The target was a LAGLIDADG homing endonuclease from Priestia, possibly just one domain of it.

Target sequence: MELLNGVTGFYIDLKDKPPATSLKQFKIHSYEAARTYNGELLECNDTDVHSNFLFSVLRISNKEVYVLLNKHYPFVAFASSVHEERITFVNDKELSFFFSAFYTILGAESLNEKLMYTRKKGSVLINNDNQLNSAELAQIAYWKPITLGEVLYNYWD

Starting minibinder: MTEVERELERLIERYLRYRKAYEEGKERGDVEAERLFERAERRLLRFLERNGINPREVFAELARQ

The two are predicted to dock like this:
């Protein structure tokens, strides 16, 4: 998959700041997903100022699933655990069906694909298809992500 | 009880936890534990720099623990 300009949440100039996805709409869709599958919405937040994603936690059939929405693109992923150092991506058929009406669903296999890059003097040259700006490349040089998922859903500051 | 102090304490706790995991896995070559520790260190360092806190003094103190 292609890494689009601004997907990490970083930009060079203020006027290039990527647009924001709606937390309000995401809360509504997360609540509706829970209702549709007779589950609960346990949490839906933008609580970490240093992340590029929103998240909700759904409990369905006694299993908890994190739903992750990139702050700048309508990219939804599912995870079984979310930590600042590692997100464990999973696939979920029912939630994919529901959320695909509103968002583009990213599969765990694509998210776990290796990020291929060569490091250069405070930056990187990315071999994967990408439109990343120089601020994003500098962040990759610093944080050294190893998968596309770590770029698309990050805690970089 | 400031927000900065609370976050610093959280980041130090995480740093120490991952350091312990790294040290415990070092002899068996646990590359994942090493990677996670390095990321925790980078996060603490970045936070100290953004808040004008001297990283040398903080890491020197943590090395004594």
């Amino acid at each position: 998959m292609e890494l689009l300009n601004g997907v990490t949440g970083f930009y060079i100039d203020l006027k290039d700041k990527p647009p924001a996805t709606s937390l309000k709409q995401f809360k509504i869709h997360s609540y509706e997903a829970a209702r549709t599958y007779n589950g609960e919405l346990l949490e839906c937040n933008d609580t970490d100022v240093h992340s590029n994603f929103l998240f909700s936690v759904l409990r369905i059939s006694n299993k908890e699933v994190y739903v992750l929405l990139n702050k700048h693109y309508p990219f939804v992923a599912f995870a079984s655990s979310v930590h600042e150092e590692r997100i464990t991506f999973v696939n979920d058929k029912e939630l994919s069906f529901f959320f695909s009406a509103f968002y583009t669903i990213l599969g765990a296999e694509s998210l776990n694909e290796k990020l291929m890059y060569t490091r250069k003097k405070g930056s990187v040259l990315i071999n994967n298809d990408n439109q990343l700006n120089s601020a994003e490349l500098a962040q990759i040089a610093y944080w050294k992500p190893i998968t596309l998922g770590e770029v698309l859903y990050n805690y970089w500051d | 009880m400031t927000e900065v102090e609370r976050e610093l304490e959280r980041l130090i706790e995480r740093y120490l936890r991952y350091r312990k995991a790294y040290e415990e896995g070092k002899e068996r070559g646990d590359v994942e534990a090493e990677r996670l520790f390095e990321r925790a260190e980078r996060r603490l360092l970045r936070f100290l720099e953004r808040n004008g806190i001297n990283p040398r003094e903080v890491f020197a103190e943590l090395a004594r623990q």

Nobody measured binding here; every structure and effect below came from a prediction model.

Step 1 was R42W+R50Y, which was predicted to bind worse than the running best, at that point the starting design. Both mutations replaced arginines on the binder's second helix with aromatics. Neither design had a reliable placement on the target, so there were no contacts to explain the drop. The start was kept.

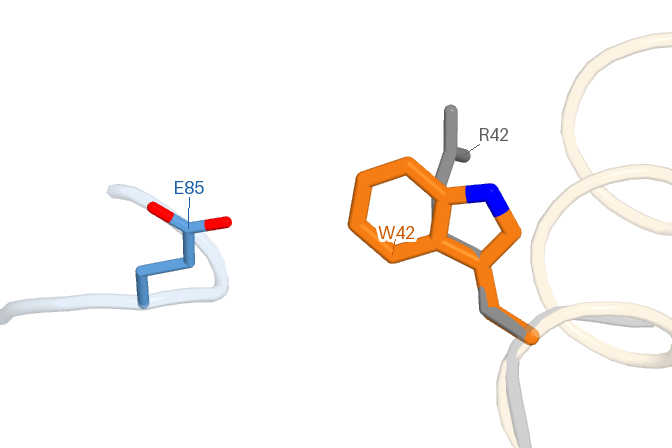
R42W near target Glu85, with the old binder laid onto the new pose, the old side chain in gray, the new one in orange and target residues in blue. Only one of the repeated predictions is pictured each time, with dashes for its possible hydrogen bonds; the text follows the consensus of the predictions, so the two can differ.

Step 2 put R10L+R39N against the running best, and predicted binding was roughly a tie. Trading an arginine on the first helix for leucine and one on the second for asparagine still left the binder without a settled position. Neither mutation was carried forward.

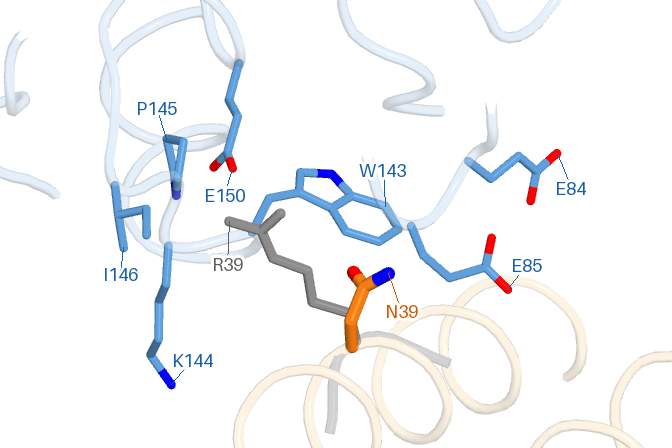
R39N with target Glu84, Glu85, Trp143, Lys144, Pro145, Ile146 and Glu150.

In step 3, incorporating R39M boosted predicted affinity. The binder now had a credible pose, with Met39 resting against target Glu85. Methionine is flexible and nonpolar, and it probably suited the carbon portion of the glutamate side chain. Removing charge seemed an incomplete explanation, since asparagine had not helped, although it had come with a second mutation. This became the running best.

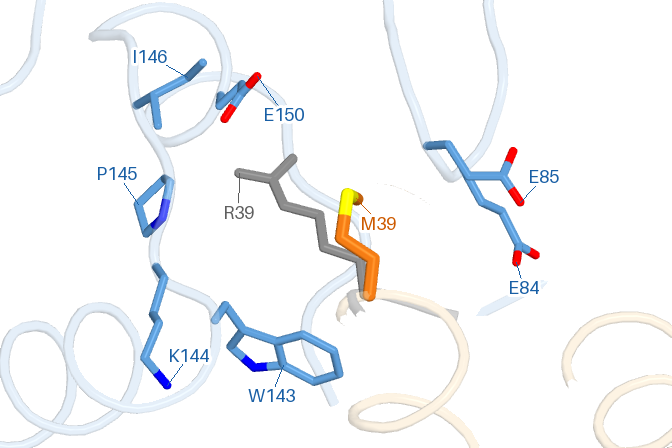
R39M with target Glu84, Glu85, Trp143, Lys144, Pro145, Ile146 and Glu150.

Step 4 tested R42M+L45M+R46Q, whose predicted affinity came out behind the running best. On the second helix, binder Arg42 had lain against target Tyr142, Trp143 and Lys144, with its backbone hydrogen-bonded to Tyr142, which binder Leu45 only grazed. Binder Arg46 had covered target Tyr142, Trp143 and Asp157 and hydrogen-bonded to Gln139 and the Asp157 backbone. The variant had no dependable pose, perhaps because both arginines left the aromatic patch at once, and it was dropped.

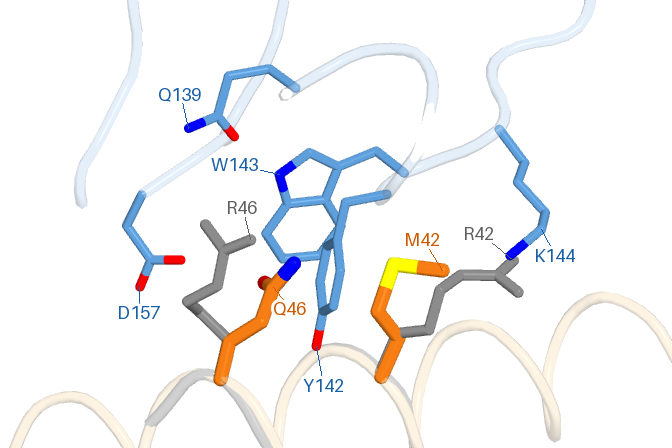
R46Q and R42M, with the variant laid onto the earlier design's pose, beside target Gln139, Tyr142, Trp143, Lys144 and Asp157.

Step 5, M39Y+R46Y, was modelled to bind worse than the running best. Binder Tyr39 reached more of the target than methionine had, touching Glu84, Glu85 and Trp143 and hydrogen-bonding to the Glu84 backbone. Binder Tyr46 kept the arginine's packing partners but lost its hydrogen bonds, and binder Arg50 came away from target Asp157. Those losses may have outweighed the gains at position 39. Met39 and Arg46 stayed.

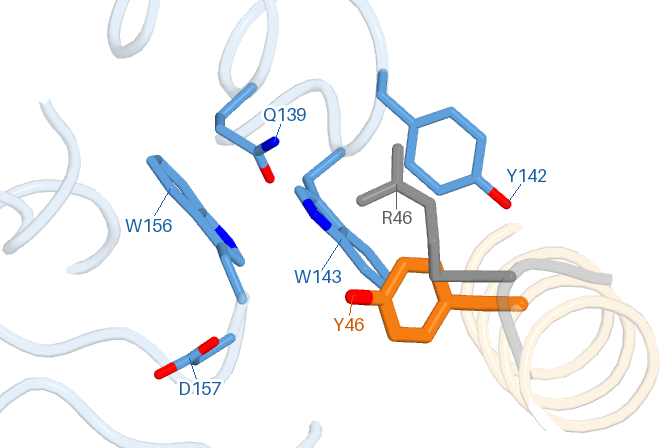
R46Y with target Gln139, Tyr142, Trp143, Trp156 and Asp157.

Step 6 matched L36R+M39H+R50S against the running best, with a large predicted advantage to the running best. Binder Leu36 and Met39 had both leaned on target Glu85, and binder Arg50 on target Asp157. With all three replaced, the model could no longer place the binder reliably. An arginine at 36 may have been repelled by nearby target Arg86, but the mutations could not be judged separately. None was kept.

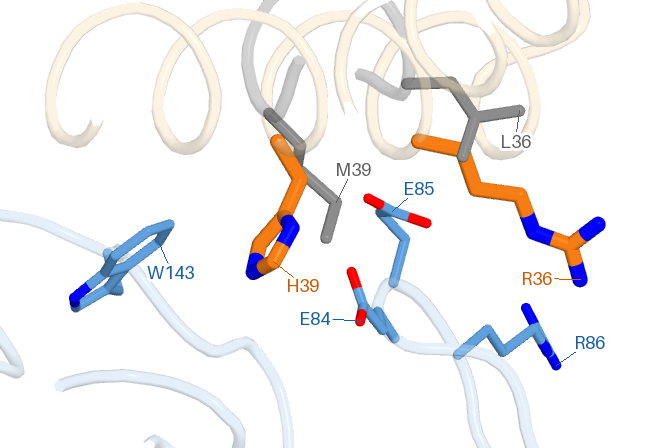
M39H and L36R with target Glu84, Glu85, Arg86 and Trp143.

In step 7, M39N+R42K+L45M reduced predicted affinity. The pose again became uncertain, with no loss traceable to one mutation. Asparagine was shorter and more polar than the methionine that had met target Glu85. Lysine kept the charge at binder position 42 but lacked arginine's flat guanidinium group, which often lies well against rings like those of target Tyr142 and Trp143. The running best stood.

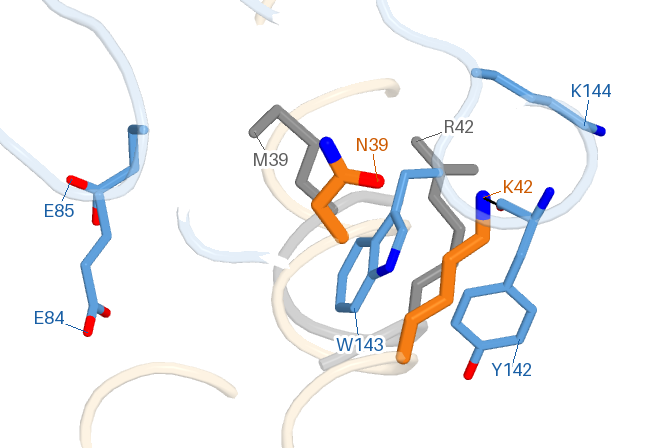
R42K and M39N with target Glu84, Glu85, Tyr142, Trp143 and Lys144.

Step 8 brought V31E+L36D+R46M, and its computed affinity came out far ahead of the running best. Binder Asp36 kept the leucine's contact with target Glu85 and added a salt bridge to target Arg86. Binder Met46 gave up the arginine's links to target Gln139 and Asp157 but stayed on Tyr142 and Trp143, with its backbone now hydrogen-bonded to Tyr142. Binder position 31 had no lasting target contact as either valine or glutamate.

The rest of the helix adjusted too. Binder Met39 reached target Trp143, and binder Arg35 left the like-charged target Arg86 and hydrogen-bonded to the Lys144 backbone. Binder Arg50 exchanged its packing on target Asp157 for a hydrogen bond to the Trp156 backbone, while binder Arg43 lost a salt bridge to target Glu84. Better charge matching around Arg86 and a nonpolar side chain on the aromatics were both plausible contributors, though neither was tested alone. All three mutations entered the running best.

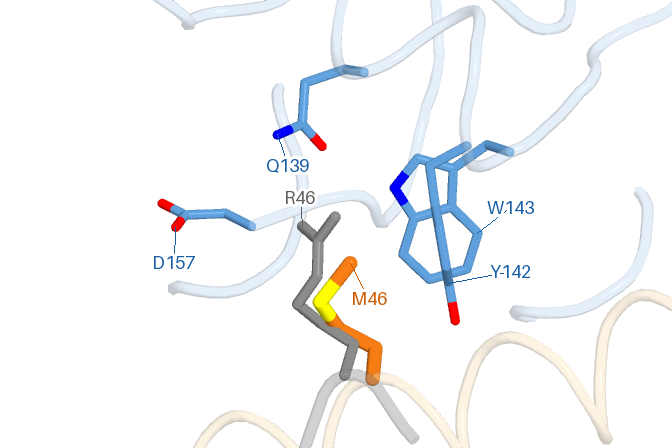
R46M with target Gln139, Tyr142, Trp143 and Asp157.

Step 9, R10M+M39N+M46Y, was predicted to bind far worse than the running best. Binder Met10 lost the arginine's salt bridge to target Glu84. Binder Asn39 hydrogen-bonded to the backbone of target Glu85 but no longer reached Trp143. Binder Tyr46 still touched the target aromatics, yet the backbone hydrogen bonds from binder positions 42 and 46 to Tyr142 were gone, as was Arg50's bond to target Trp156. The bulkier ring may have kept the helix from seating closely. The variant was discarded.

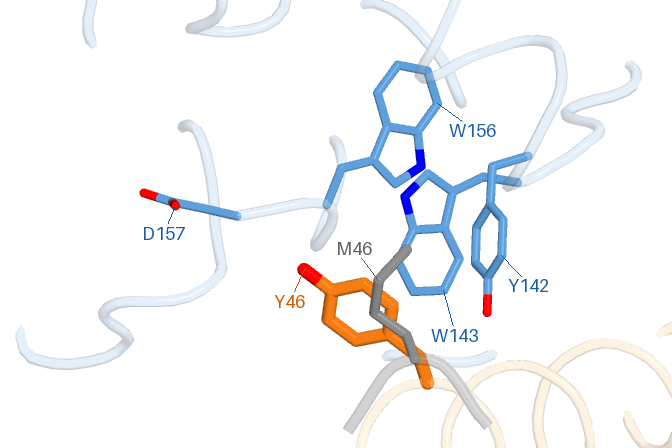
M46Y with target Tyr142, Trp143, Trp156 and Asp157.

Step 10 set R10Q+Y18R+L45F against the running best, and the predicted advantage went heavily to the running best. On the first helix, binder Arg18 made a salt bridge to target Glu85, where tyrosine had packed and hydrogen-bonded. Binder Phe45 made fuller contact with target Tyr142 than leucine had. Binder Gln10, however, lost the salt bridge to target Glu84. That was the obvious suspect, although the new contacts could have carried costs of their own. Nothing was retained.

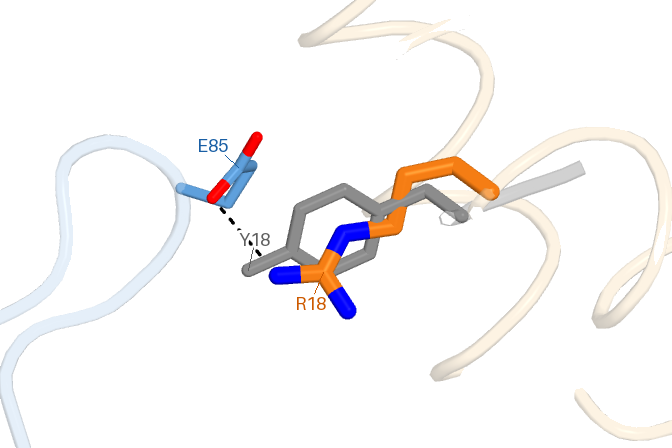
Y18R with target Glu85.

In step 11, incorporating E32D+M46Q+R50L sharply reduced modelled affinity. Binder Glu32 had packed and formed a salt bridge with target Arg86, Met46 had sat on the target aromatics, and Arg50 had bonded to the target's Trp156 backbone. The replacements were respectively shorter, more polar and incapable of side-chain hydrogen bonding. Weakening these spread-out contacts together probably explained why no trustworthy pose remained. The running best was unchanged.

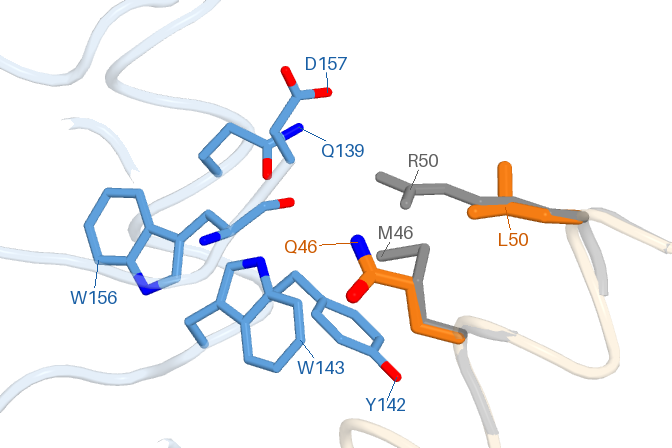
M46Q and R50L, with the variant laid onto the earlier design's pose, beside target Gln139, Tyr142, Trp143, Trp156 and Asp157.

Step 12 tried Y18L+L45H, and its predicted affinity came out ahead of the running best. Binder Leu18 still rested on target Glu85, without the tyrosine's hydrogen bond, and binder His45 only brushed target Tyr142, as leucine had. The contacts did not explain the gain, but they suggested that the hydrogen bond from position 18 was dispensable. Both mutations were carried forward.

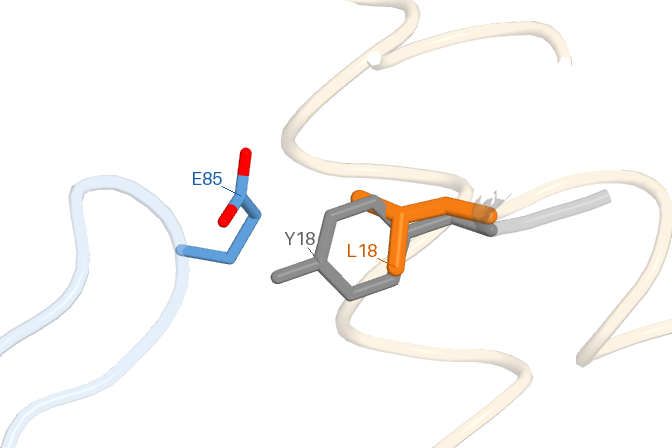
Y18L with target Glu85.

Step 13 was R10E alone, predicted to bind worse than the running best. Reversing the charge removed the salt bridge to target Glu84 and left binder Glu10 without a steady partner. Binder Arg43 picked up a salt bridge to Glu84, as it had in steps 9 and 10, but apparently could not compensate. Once the binder had a pose, a positive charge at position 10 seemed to matter, and Arg10 stayed.

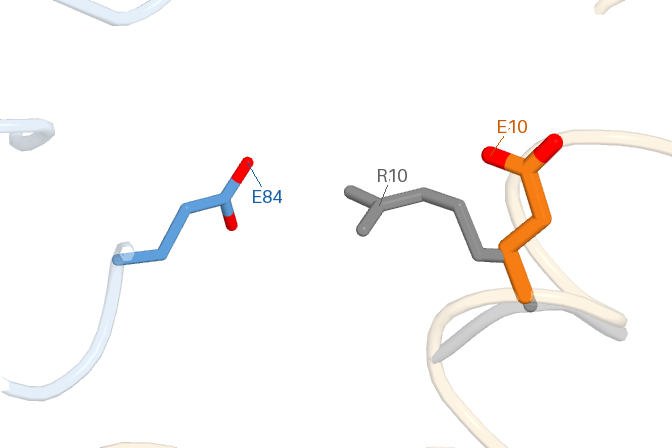
R10E with target Glu84.

Step 14 compared R50A with the running best, and the running best held the predicted advantage. Binder Arg50 had by then been hydrogen-bonding to the backbone of both Trp156 and Asp157, at the end of the target chain. Alanine had neither the reach nor the side-chain donors to do so, which likely explained the drop. The salt bridge from binder Arg43 to target Glu84 appeared here too. Arg50 was kept.

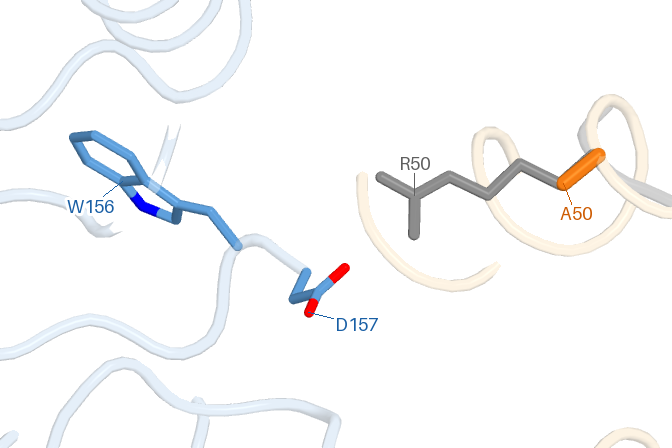
R50A with target Trp156 and Asp157.

In step 15, incorporating R14P left predicted affinity about the same. Binder Arg14 had formed salt bridges with target Glu84 and Glu85 and packed against Glu85, whereas proline only skimmed Glu85. The contacts did not account for the tie, though other binder residues may have engaged those glutamates well enough. Proline also tends to destabilize a helix, so I would be wary of this result. It was not adopted.

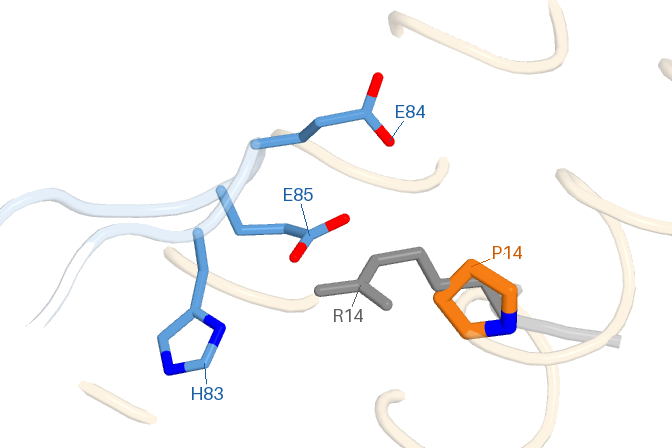
R14P with target His83, Glu84 and Glu85.

Step 16 tested R42I, whose expected affinity came out far behind the running best. Binder Ile42 still touched target Tyr142 and Trp143, but lost the contact with Lys144 and the backbone hydrogen bond to Tyr142. Relieving the like-charge pairing with Lys144 evidently did not make up for that. Arginine's length and flat tip may have seated the helix better than a short, branched side chain could. Arg42 remained.

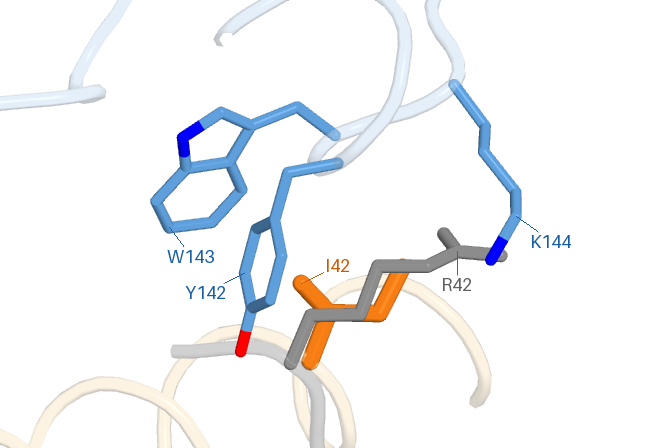
R42I with target Tyr142, Trp143 and Lys144.

Step 17, E32D+D36G+R50A, was predicted to bind far worse than the running best, and it was rejected. The binder's two acidic partners for target Arg86 were shortened or removed, along with the arginine holding the target's tail, and no convincing pose survived. R50A alone had cost less and kept a pose, so the mutations at 32 and 36 probably added to the damage, through lost charge pairing or glycine's loosening of the helix.

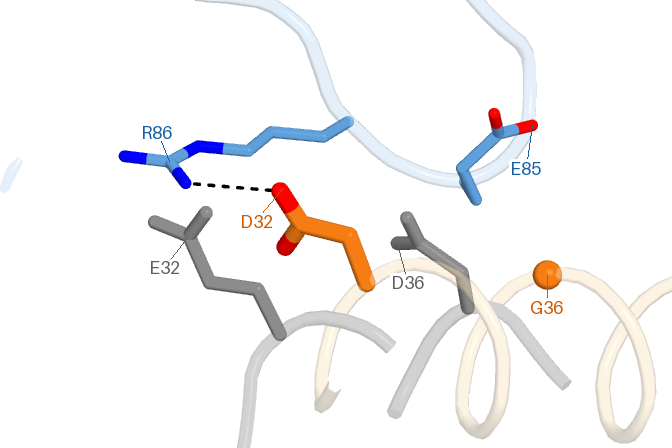
E32D and D36G with target Glu85 and Arg86.

The overall best was the step 12 design, carrying Y18L+V31E+L36D+R39M+L45H+R46M. It had a confidently modelled interface and was predicted to bind far better than the start.

Final sequence: MTEVERELERLIERYLRLRKAYEEGKERGDEEAERDFEMAERRLHMFLERNGINPREVFAELARQ

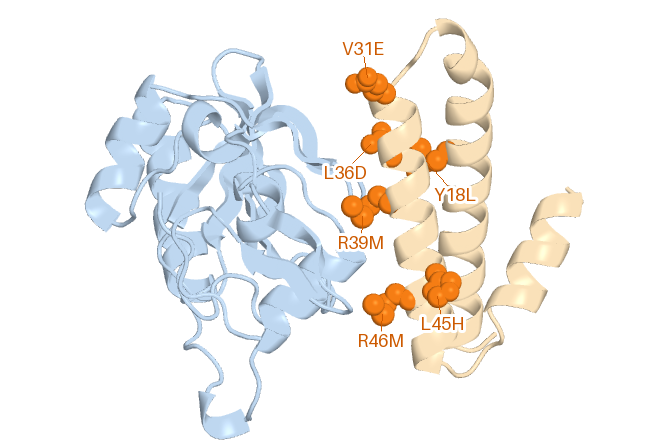
The whole final complex, with the target in pale blue, the binder in pale orange and side chains that differ from the start as orange spheres.

For this target, the predictions favored a binder that matched the charges of the Glu84 to Arg86 stretch while covering Tyr142 and Trp143. On the charged side, that meant binder Arg10 facing target Glu84, and binder Glu32 and Asp36 facing target Arg86. On the aromatic side, it meant flexible, nonpolar methionines at binder positions 39 and 46, with Arg42 between them. Binder Arg50 held the target's terminal backbone, and the cases for Arg10, Met39, Arg42 and Arg50 each had support from a single mutation.

Two other binder contacts were never tested by mutation: Arg35 on target Ile146 and Glu150, and Arg43 on target Glu84, Trp143 and the Tyr155 backbone. Binder Arg14 looked replaceable, and Leu18, Glu31 and His45 had no separately established benefit.

The predictions argued against reversing the charge at binder position 10, putting isoleucine at 42 or trimming 50 to alanine. Less firmly, because these came in combinations, they disfavored tyrosine or glutamine at 46, tyrosine, histidine or asparagine in place of Met39, and weakening the acidic pair at 32 and 36.